Designing a minibinder against a DUF2541 family protein

The target is a DUF2541 family protein from Verrucomicrobiota.

Target sequence: MRNLGVWRTFRLLAGLLAIGGAALLTAEEQPDWELNVMESKLAMFEAPQLHPKEDAWLFTCRMRVKSLNLIPHISKIEFKGVDAEEEVVWEKSHTIRRKDFEAAYGGGRSQFVRVFIRDVPANVKEVQLHYGSEEEASE

Starting binder sequence: MLKKILQILYKILEDLFLLFNEQFSTEDRDEYYEYYYDYYYNYDDYYYYDLMQRIANRIAEIMWLLLQIIKAIIRILSQ

The two are predicted to dock like this:
Amino acid sequence: MRNLGVWRTFRLLAGLLAIGGAALLTAEEQPDWELNVMESKLAMFEAPQLHPKEDAWLFTCRMRVKSLNLIPHISKIEFKGVDAEEEVVWEKSHTIRRKDFEAAYGGGRSQFVRVFIRDVPANVKEVQLHYGSEEEASE
Amino acid sequence: MLKKILQILYKILEDLFLLFNEQFSTEDRDEYYEYYYDYYYNYDDYYYYDLMQRIANRIAEIMWLLLQIIKAIIRILSQ
Repeated sequence: MRNLGVWRTFRLLAGLLAIGGAALLTAEEQPDWELNVMESKLAMFEAPQLHPKEDAWLFTCRMRVKSLNLIPHISKIEFKGVDAEEEVVWEKSHTIRRKDFEAAYGGGRSQFVRVFIRDVPANVKEVQLHYGSEEEASE
Repeated sequence: MLKKILQILYKILEDLFLLFNEQFSTEDRDEYYEYYYDYYYNYDDYYYYDLMQRIANRIAEIMWLLLQIIKAIIRILSQ
């Protein structure tokens, strides 16, 4: 009772793990809205990503500044959810401190940004990330 | 074989990364920093909160970098 039954059970378990793993790795989730990282004269947002978490999304990136002298001591990056008529119907902000760019680790001028995006209304078509003057976005 | 193992590892690490970020989320951070700067000189509470946030952010960054490395290796193996 130790040879065929065990081998068949092992093969079934291996099959279940392979199917489960493949399903997990091929299930690429996307939000109903598009993320648009708007151009900024003050900073670059490197490797922007969204990670699915139930009914929320974790936004991650490395935020790199072009010049520390132009960065306020306290400022905010802003996420603006716009509908099909480009009206802002949802907003979230995230505080950015200049001193976090000056940390010894990571070579200065950059910081890791992680922000949960939750409760985006169903009518939002695009979530826009803004940093700096909106006058620059109007050009 | 190797690609599939890395894909499974990526998902496991991504789930851990998300769990960590849920436990140490930044959602209350803006209110705390604005409140502290505007109204209080209580440096002990600010210091420990800020220290915790910086440590959590460093750990999250390390996990994120590991995810990027694994993703890059998977991409190379897919070519």

Every structure here is predicted, and every verdict on binding is computed from those structures rather than measured.

The starting binder is our first template, the best design so far on which each variant is built. Consider p.Arg29Phe in helix 2, where Arg29 hydrogen bonds to target His94 and the backbone of target Thr95. If this substitution were made, binding would probably be about the same, so the template stays. Phe29 only grazes target Arg97 and the binder shifts. Binder Asp30 picks up the hydrogen bond to His94, which may offset the loss.

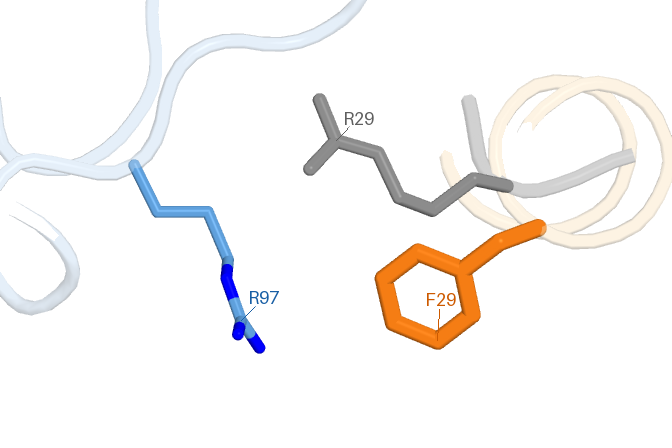
The p.Arg29Phe site and target Arg97, with the old side chain gray, the new one orange and the target blue. Throughout, dashed lines are the polar contacts of just the one model drawn; the description keeps to bonds found in a majority of the models.

The next variant combines p.Leu18Ile, p.Glu27Lys and p.Ala56Leu. Leu18 in helix 1 rests against target His51, Lys53 and Leu58, loop residue Glu27 forms a salt bridge with target Arg118, and Ala56 in helix 3 brushes target Arg114. In silico, the combination should lower affinity, and it is dropped. Ile18 trades target Leu58 for Phe116, Leu56 remains marginal, and Lys27 finds no lasting partner. Reversing the charge beside Arg118 is a plausible cause, though it is not isolated here.

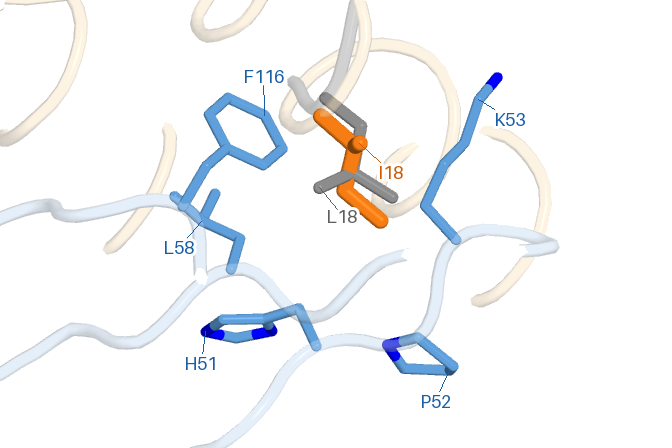
The p.Leu18Ile site with target His51, Lys53, Leu58 and Phe116.

In helix 1, p.Glu14Lys replaces a glutamate that hydrogen bonds to target His51. With this substitution, predicted binding holds steady, and the template keeps Glu14. Lys14 lies against His51 without the hydrogen bond, suggesting that neither that bond nor the negative charge is essential.

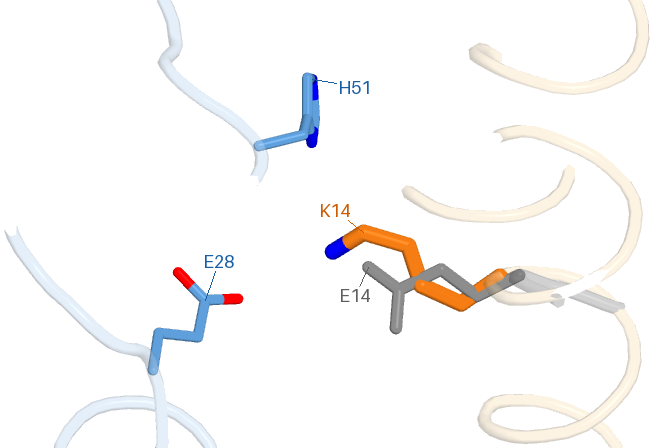
The p.Glu14Lys site with target Glu28 and His51.

Now take p.Leu16Ile, p.Tyr37Glu and p.Tyr48Asp together. Tyr37, in a loop, leans on target Ile74, while Leu16 in helix 1 and Tyr48 in helix 3 make no consistent contact. By the model's reckoning, this variant is a stronger binder than the template, and all three substitutions are carried forward. Glu37 hardly reaches Ile74, and Ile16 and Asp48 stay off the interface, so their own contacts do not explain the gain. Elsewhere, binder Arg29 loses its hydrogen bond to target His94 but settles against target Thr95 and forms a salt bridge with target Asp100. The benefit may be indirect, and no single substitution can be credited.

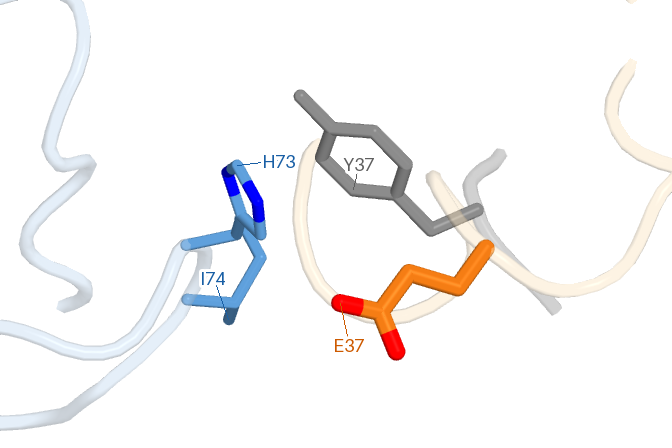
The p.Tyr37Glu site with target His73 and Ile74.

The substitution p.Phe17Lys changes a helix 1 residue whose ring sits against target His51, Leu58 and Thr60. Relative to the template, it is predicted to make a far poorer binder, and Phe17 stays. The variant cannot be placed reliably on the target, so there are no new contacts to read. Lysine probably fails to replace the ring's packing, and burying a charge beside Leu58 would be costly.

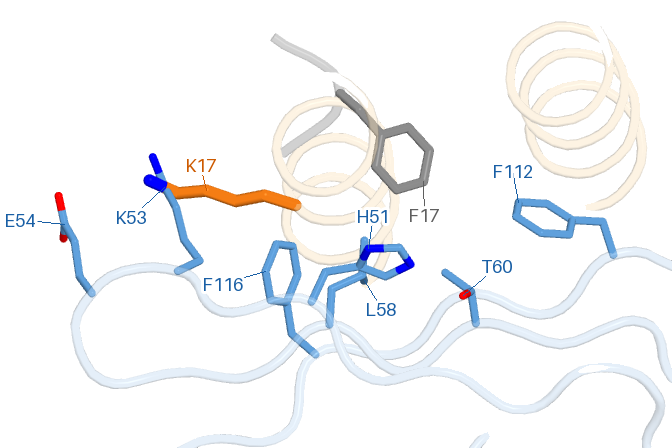
The p.Phe17Lys variant laid onto the template's pose, with target residues including His51, Leu58 and Thr60.

Another variant joins p.Leu18Phe, p.Leu19Tyr and p.Gln53Arg. Leu18 contacts target His51, Lys53 and Leu58, its neighbor Leu19 skims target Lys53, and Gln53 in helix 3 just reaches target Arg114. Against the template, the computed verdict is far worse, and the set is discarded. Phe18 spreads across target Pro52, Lys53, Ala56, Trp57, Leu58 and Phe116, while Tyr19 has no stable contact. Binder Arg53 pairs with target Asp100 but also approaches the like charge of target Arg97. The pose moves, and binder Ser25 and Thr26 lose contacts. Added bulk or charge may have displaced that loop, so new contacts need not mean a better interface.

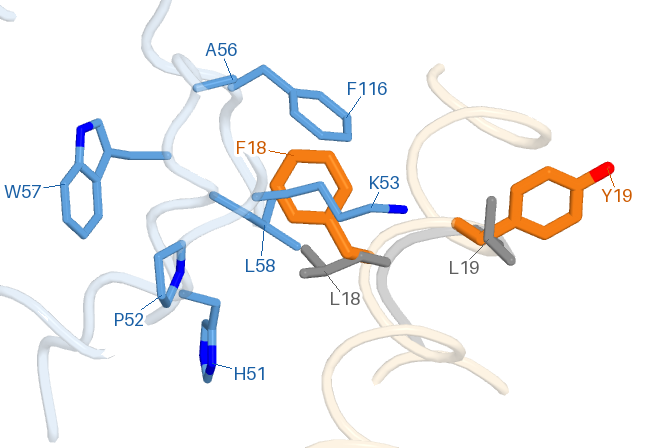
The p.Leu18Phe and p.Leu19Tyr sites with target residues including Lys53, Trp57, Leu58 and Phe116.

Next come p.Asn21Ser, p.Arg29Phe and p.Gln53Phe in one variant. Asn21 in helix 1 touches target Leu58 and Phe116 and hydrogen bonds to target Arg114. Arg29 engages target His94, Thr95 and Asp100, and Gln53 grazes Arg114. If these substitutions were made, binding would probably be compromised, so none is kept. Ser21 retains Phe116 and bonds to Arg114 through its backbone but loses Leu58. Phe29 rests on target Arg97, and Phe53 finds no regular partner. Lost packing at 21 or lost polar contacts at 29 could be responsible, although p.Arg29Phe alone is tolerated in the starting binder.

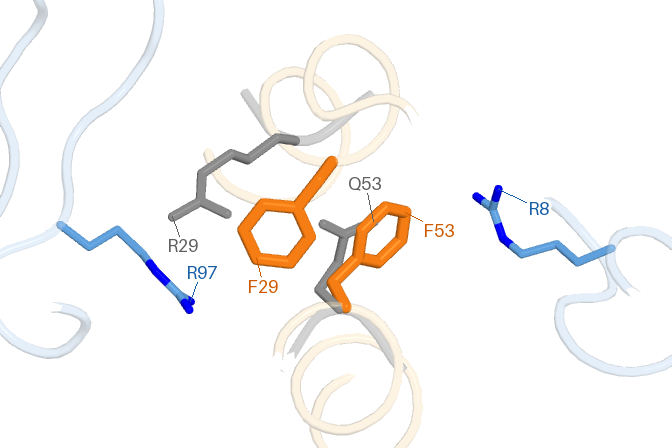
The p.Arg29Phe and p.Gln53Phe sites with target Arg8 and Arg97.

On its own, p.Leu18Val shortens the side chain lying against target His51, Lys53 and Leu58. In silico, it should not appreciably alter affinity, and the template is unchanged. Val18 touches target Lys53 and Phe116, and binder Glu22 gains a salt bridge to Lys53. The gains and losses seem to balance.

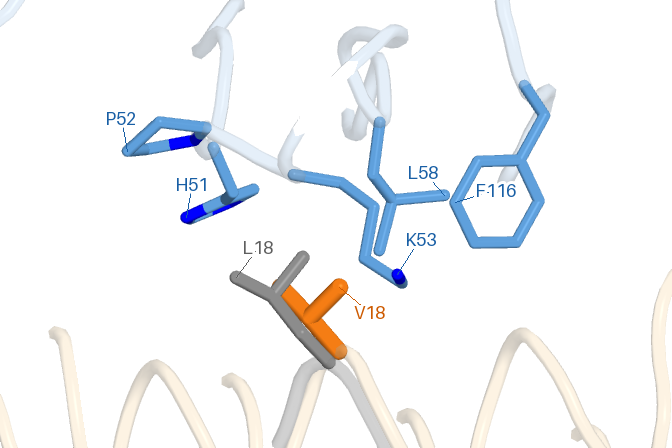
The p.Leu18Val site with target His51, Lys53, Leu58 and Phe116.

In the loop after helix 1, p.Glu27Asp trims a methylene from the glutamate that lies along target Arg118 and forms a salt bridge with it. With this substitution, predicted binding improves, and Asp27 enters the template. The salt bridge survives while the packing goes, so the contacts alone do not explain the gain. Perhaps the shorter, less flexible side chain gives up less freedom when it pairs with Arg118.

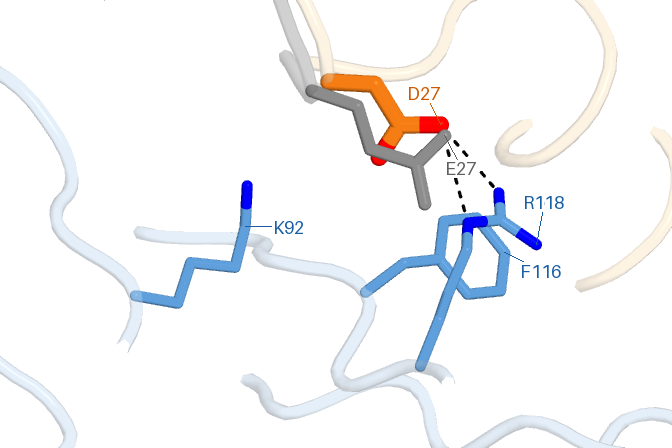
The p.Glu27Asp site with target Lys92, Phe116 and Arg118.

In helix 2, p.Tyr33Asp replaces a ring that lies over target Thr95 and Arg97. By the model's reckoning, this variant is a much weaker binder than the template, and Tyr33 stays. Asp33 still touches both residues and even adds a salt bridge to Arg97, but binder Arg29 loses its hold on target His94 and Thr95. The broad ring probably supports this patch in a way that a small charged group cannot.

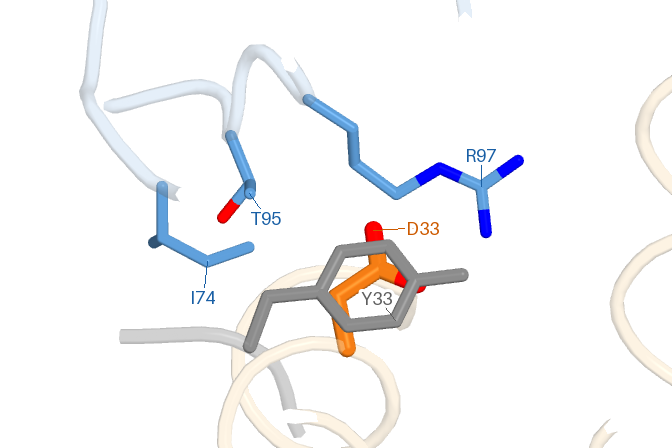
The p.Tyr33Asp site with target Ile74, Thr95 and Arg97.

In helix 3, p.Asn57Ser removes an amide that hydrogen bonds to target Arg114 and the backbone of target Phe112. Relative to the template, the result is predicted to be a roughly equivalent binder, and Asn57 is retained. Ser57 makes only glancing contact with either residue. Those bonds apparently add little, perhaps because water can satisfy the same groups.

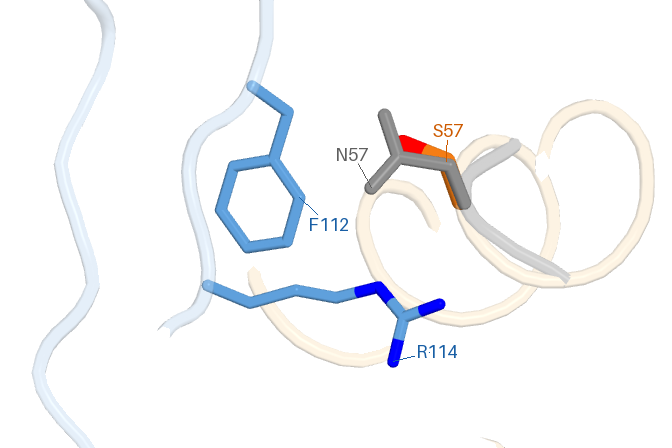
The p.Asn57Ser site with target Phe112 and Arg114.

One position along, p.Arg58Pro replaces an arginine that brushes target Tyr105. The computed comparison with the template comes out about even, and Arg58 stays. Pro58 has no lasting contact, binder Ala60 comes to rest on target Arg114, and binder Trp64 loses its hydrogen bond to target Gln49. Position 58 seems peripheral to binding, though proline usually destabilizes a helix and its tolerance here deserves caution.

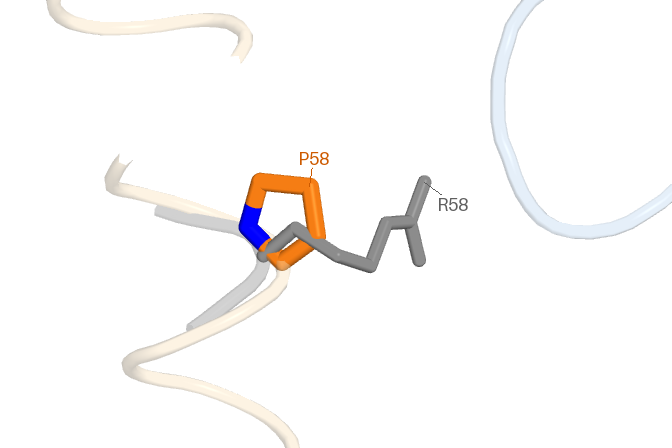
The p.Arg58Pro site, with no target residue near enough to draw.

Now combine p.Gln7Leu, p.Phe17Thr and p.Arg29Ser. Gln7 in helix 1 skims target Leu24, Phe17 sits on target His51, Leu58 and Thr60, and Arg29 engages target His94, Thr95 and Asp100. If these substitutions were made, binding would probably be severely compromised, so the template stands. No dependable bound arrangement emerges. Losing the Phe17 ring is the leading suspect, given p.Phe17Lys, but the other substitutions may contribute.

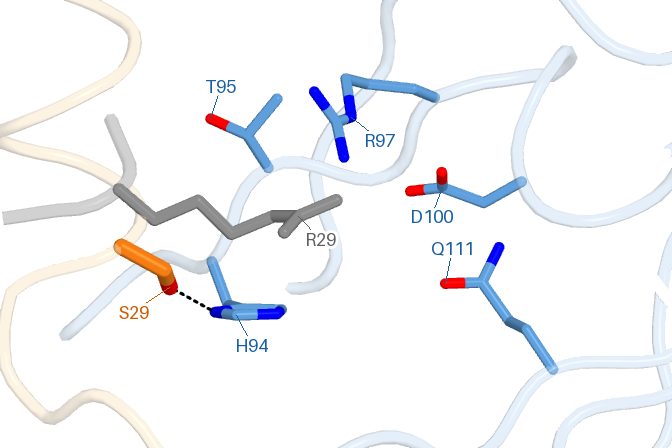
The p.Arg29Ser site with target residues including His94, Thr95, Arg97 and Asp100.

The substitution p.Asp27Ser puts a neutral side chain in place of the aspartate paired with target Arg118. In silico, it should lower affinity sharply, and Asp27 is kept. Ser27 has no stable partner, and binder Ser25 and Arg29 lose packing as well. Since glutamate and aspartate both engage Arg118, whereas lysine and serine do not, a negative charge here probably anchors the loop.

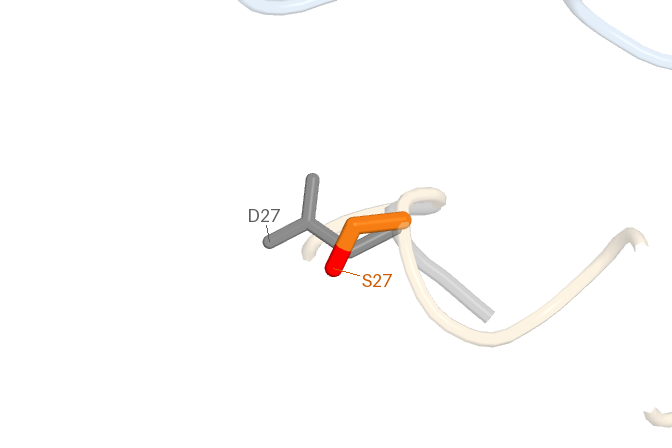
The p.Asp27Ser site, with no target residue near enough to draw.

In the same loop, p.Thr26Gln lengthens a residue that nestles against target His94 and Arg114 and hydrogen bonds to the Arg114 backbone. With this substitution, predicted binding weakens greatly, and Thr26 stays. Gln26 keeps the packing but lacks the hydrogen bond, and binder Arg29 loses its salt bridge to target Asp100. Threonine likely holds its hydroxyl at just the distance the target strand requires.

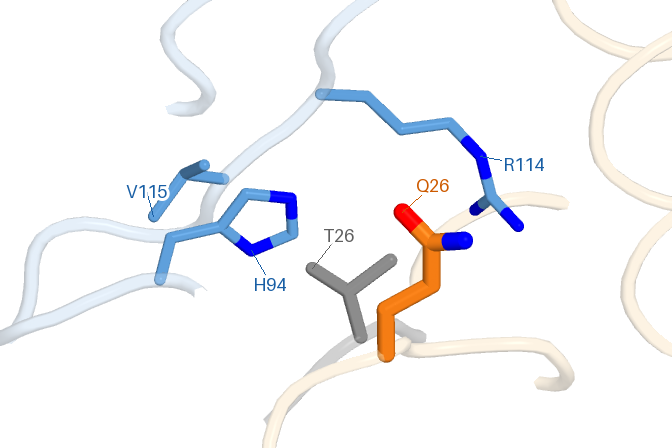
The p.Thr26Gln site with target His94, Arg114 and Val115.

The substitution p.Leu18Val returns, now on the template carrying Asp27, where Leu18 still contacts target His51, Lys53 and Leu58. By the model's reckoning, this variant is a stronger binder, and it becomes the template. Val18 exchanges Leu58 for target Phe116 and this time keeps His51 along with Lys53, while binder Glu14 and Glu22 close in on those two residues. The earlier, neutral test differs only in having Glu27, so valine's benefit may depend on the nearby loop, although variation between predictions could also play a part.

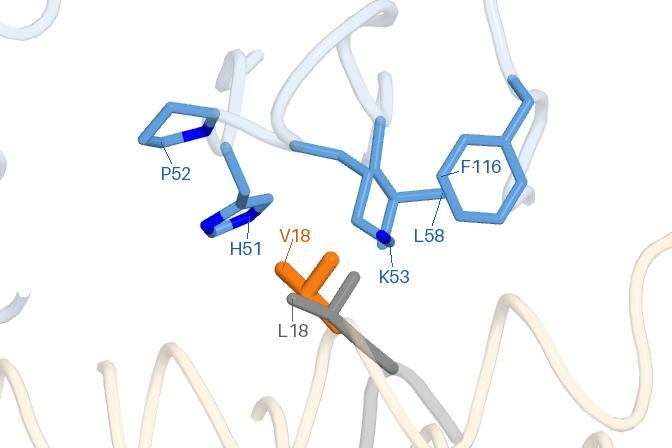
The p.Leu18Val site with target His51, Pro52, Lys53, Leu58 and Phe116.

In helix 2, p.Asp30Leu replaces a carboxylate that hydrogen bonds to target Ser93 and to both the side chain and backbone of target Thr95. Relative to the template, it is expected to make a far poorer binder, and Asp30 remains. Leu30 merely rests on Thr95, and binder Asp27 loses its salt bridge to target Arg118. A hydrocarbon side chain probably leaves this polar stretch of strand without bonding partners.

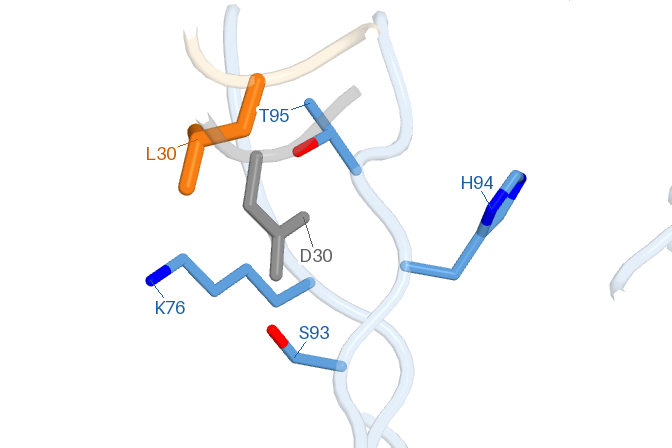
The p.Asp30Leu site with target Lys76, Ser93, His94 and Thr95.

The substitution p.Phe17Gly removes the side chain that covers target His51, Leu58 and Thr60. Against the template, the computed result is far worse, and Phe17 stays. As with lysine, and with the variant containing threonine, the binder finds no trustworthy position. Glycine may also loosen helix 1, but the missing ring is the likely common cause.

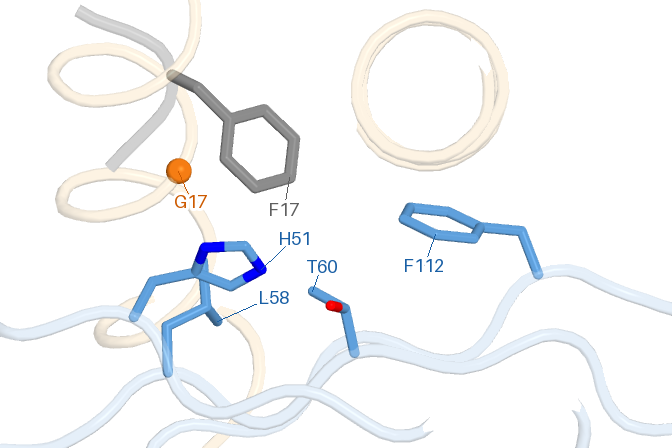
The p.Phe17Gly variant laid onto the template's pose, with target His51, Leu58, Thr60 and Phe112.

The best design overall carries p.Leu16Ile, p.Leu18Val, p.Glu27Asp, p.Tyr37Glu and p.Tyr48Asp. It is predicted to bind far better than the starting binder, and its interface is modelled with confidence.

Final binder sequence: MLKKILQILYKILEDIFVLFNEQFSTDDRDEYYEYYEDYYYNYDDYYDYDLMQRIANRIAEIMWLLLQIIKAIIRILSQ

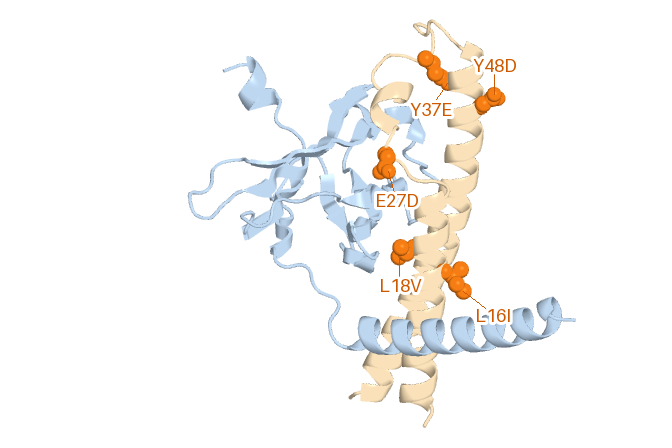
The whole final complex, with the target pale blue, the binder pale orange and the side chains that differ from the start as orange spheres.

The predictions favor a binder that combines aromatic packing with well-placed polar groups along the target's strands. In helix 1, they favor phenylalanine at 17 over target His51, Leu58 and Thr60, beside a modest aliphatic residue such as valine at 18. In the loop, they favor threonine at 26 for the backbone of target Arg114 and an acid at 27, preferably aspartate, for target Arg118. In helix 2, they favor aspartate at 30 for target Ser93 and Thr95, and tyrosine at 33 against target Thr95 and Arg97. Binder Asn21, Glu22, Glu61 and Trp64 also sit in the modelled interface, but their contributions are not tested individually, and Ile16, Glu37 and Asp48 are supported only as a group.

Binder positions 14, 29, 57 and 58 each tolerate the single substitution tried there. What the predictions disfavor is removing the ring at 17, exchanging the ring at 33 for a small acid, lengthening residue 26, losing the negative charge at 27 or making residue 30 hydrophobic. They also suggest caution with any added bulk or charge that gains local contacts while loosening the binder's hold from Ser25 to Asp30.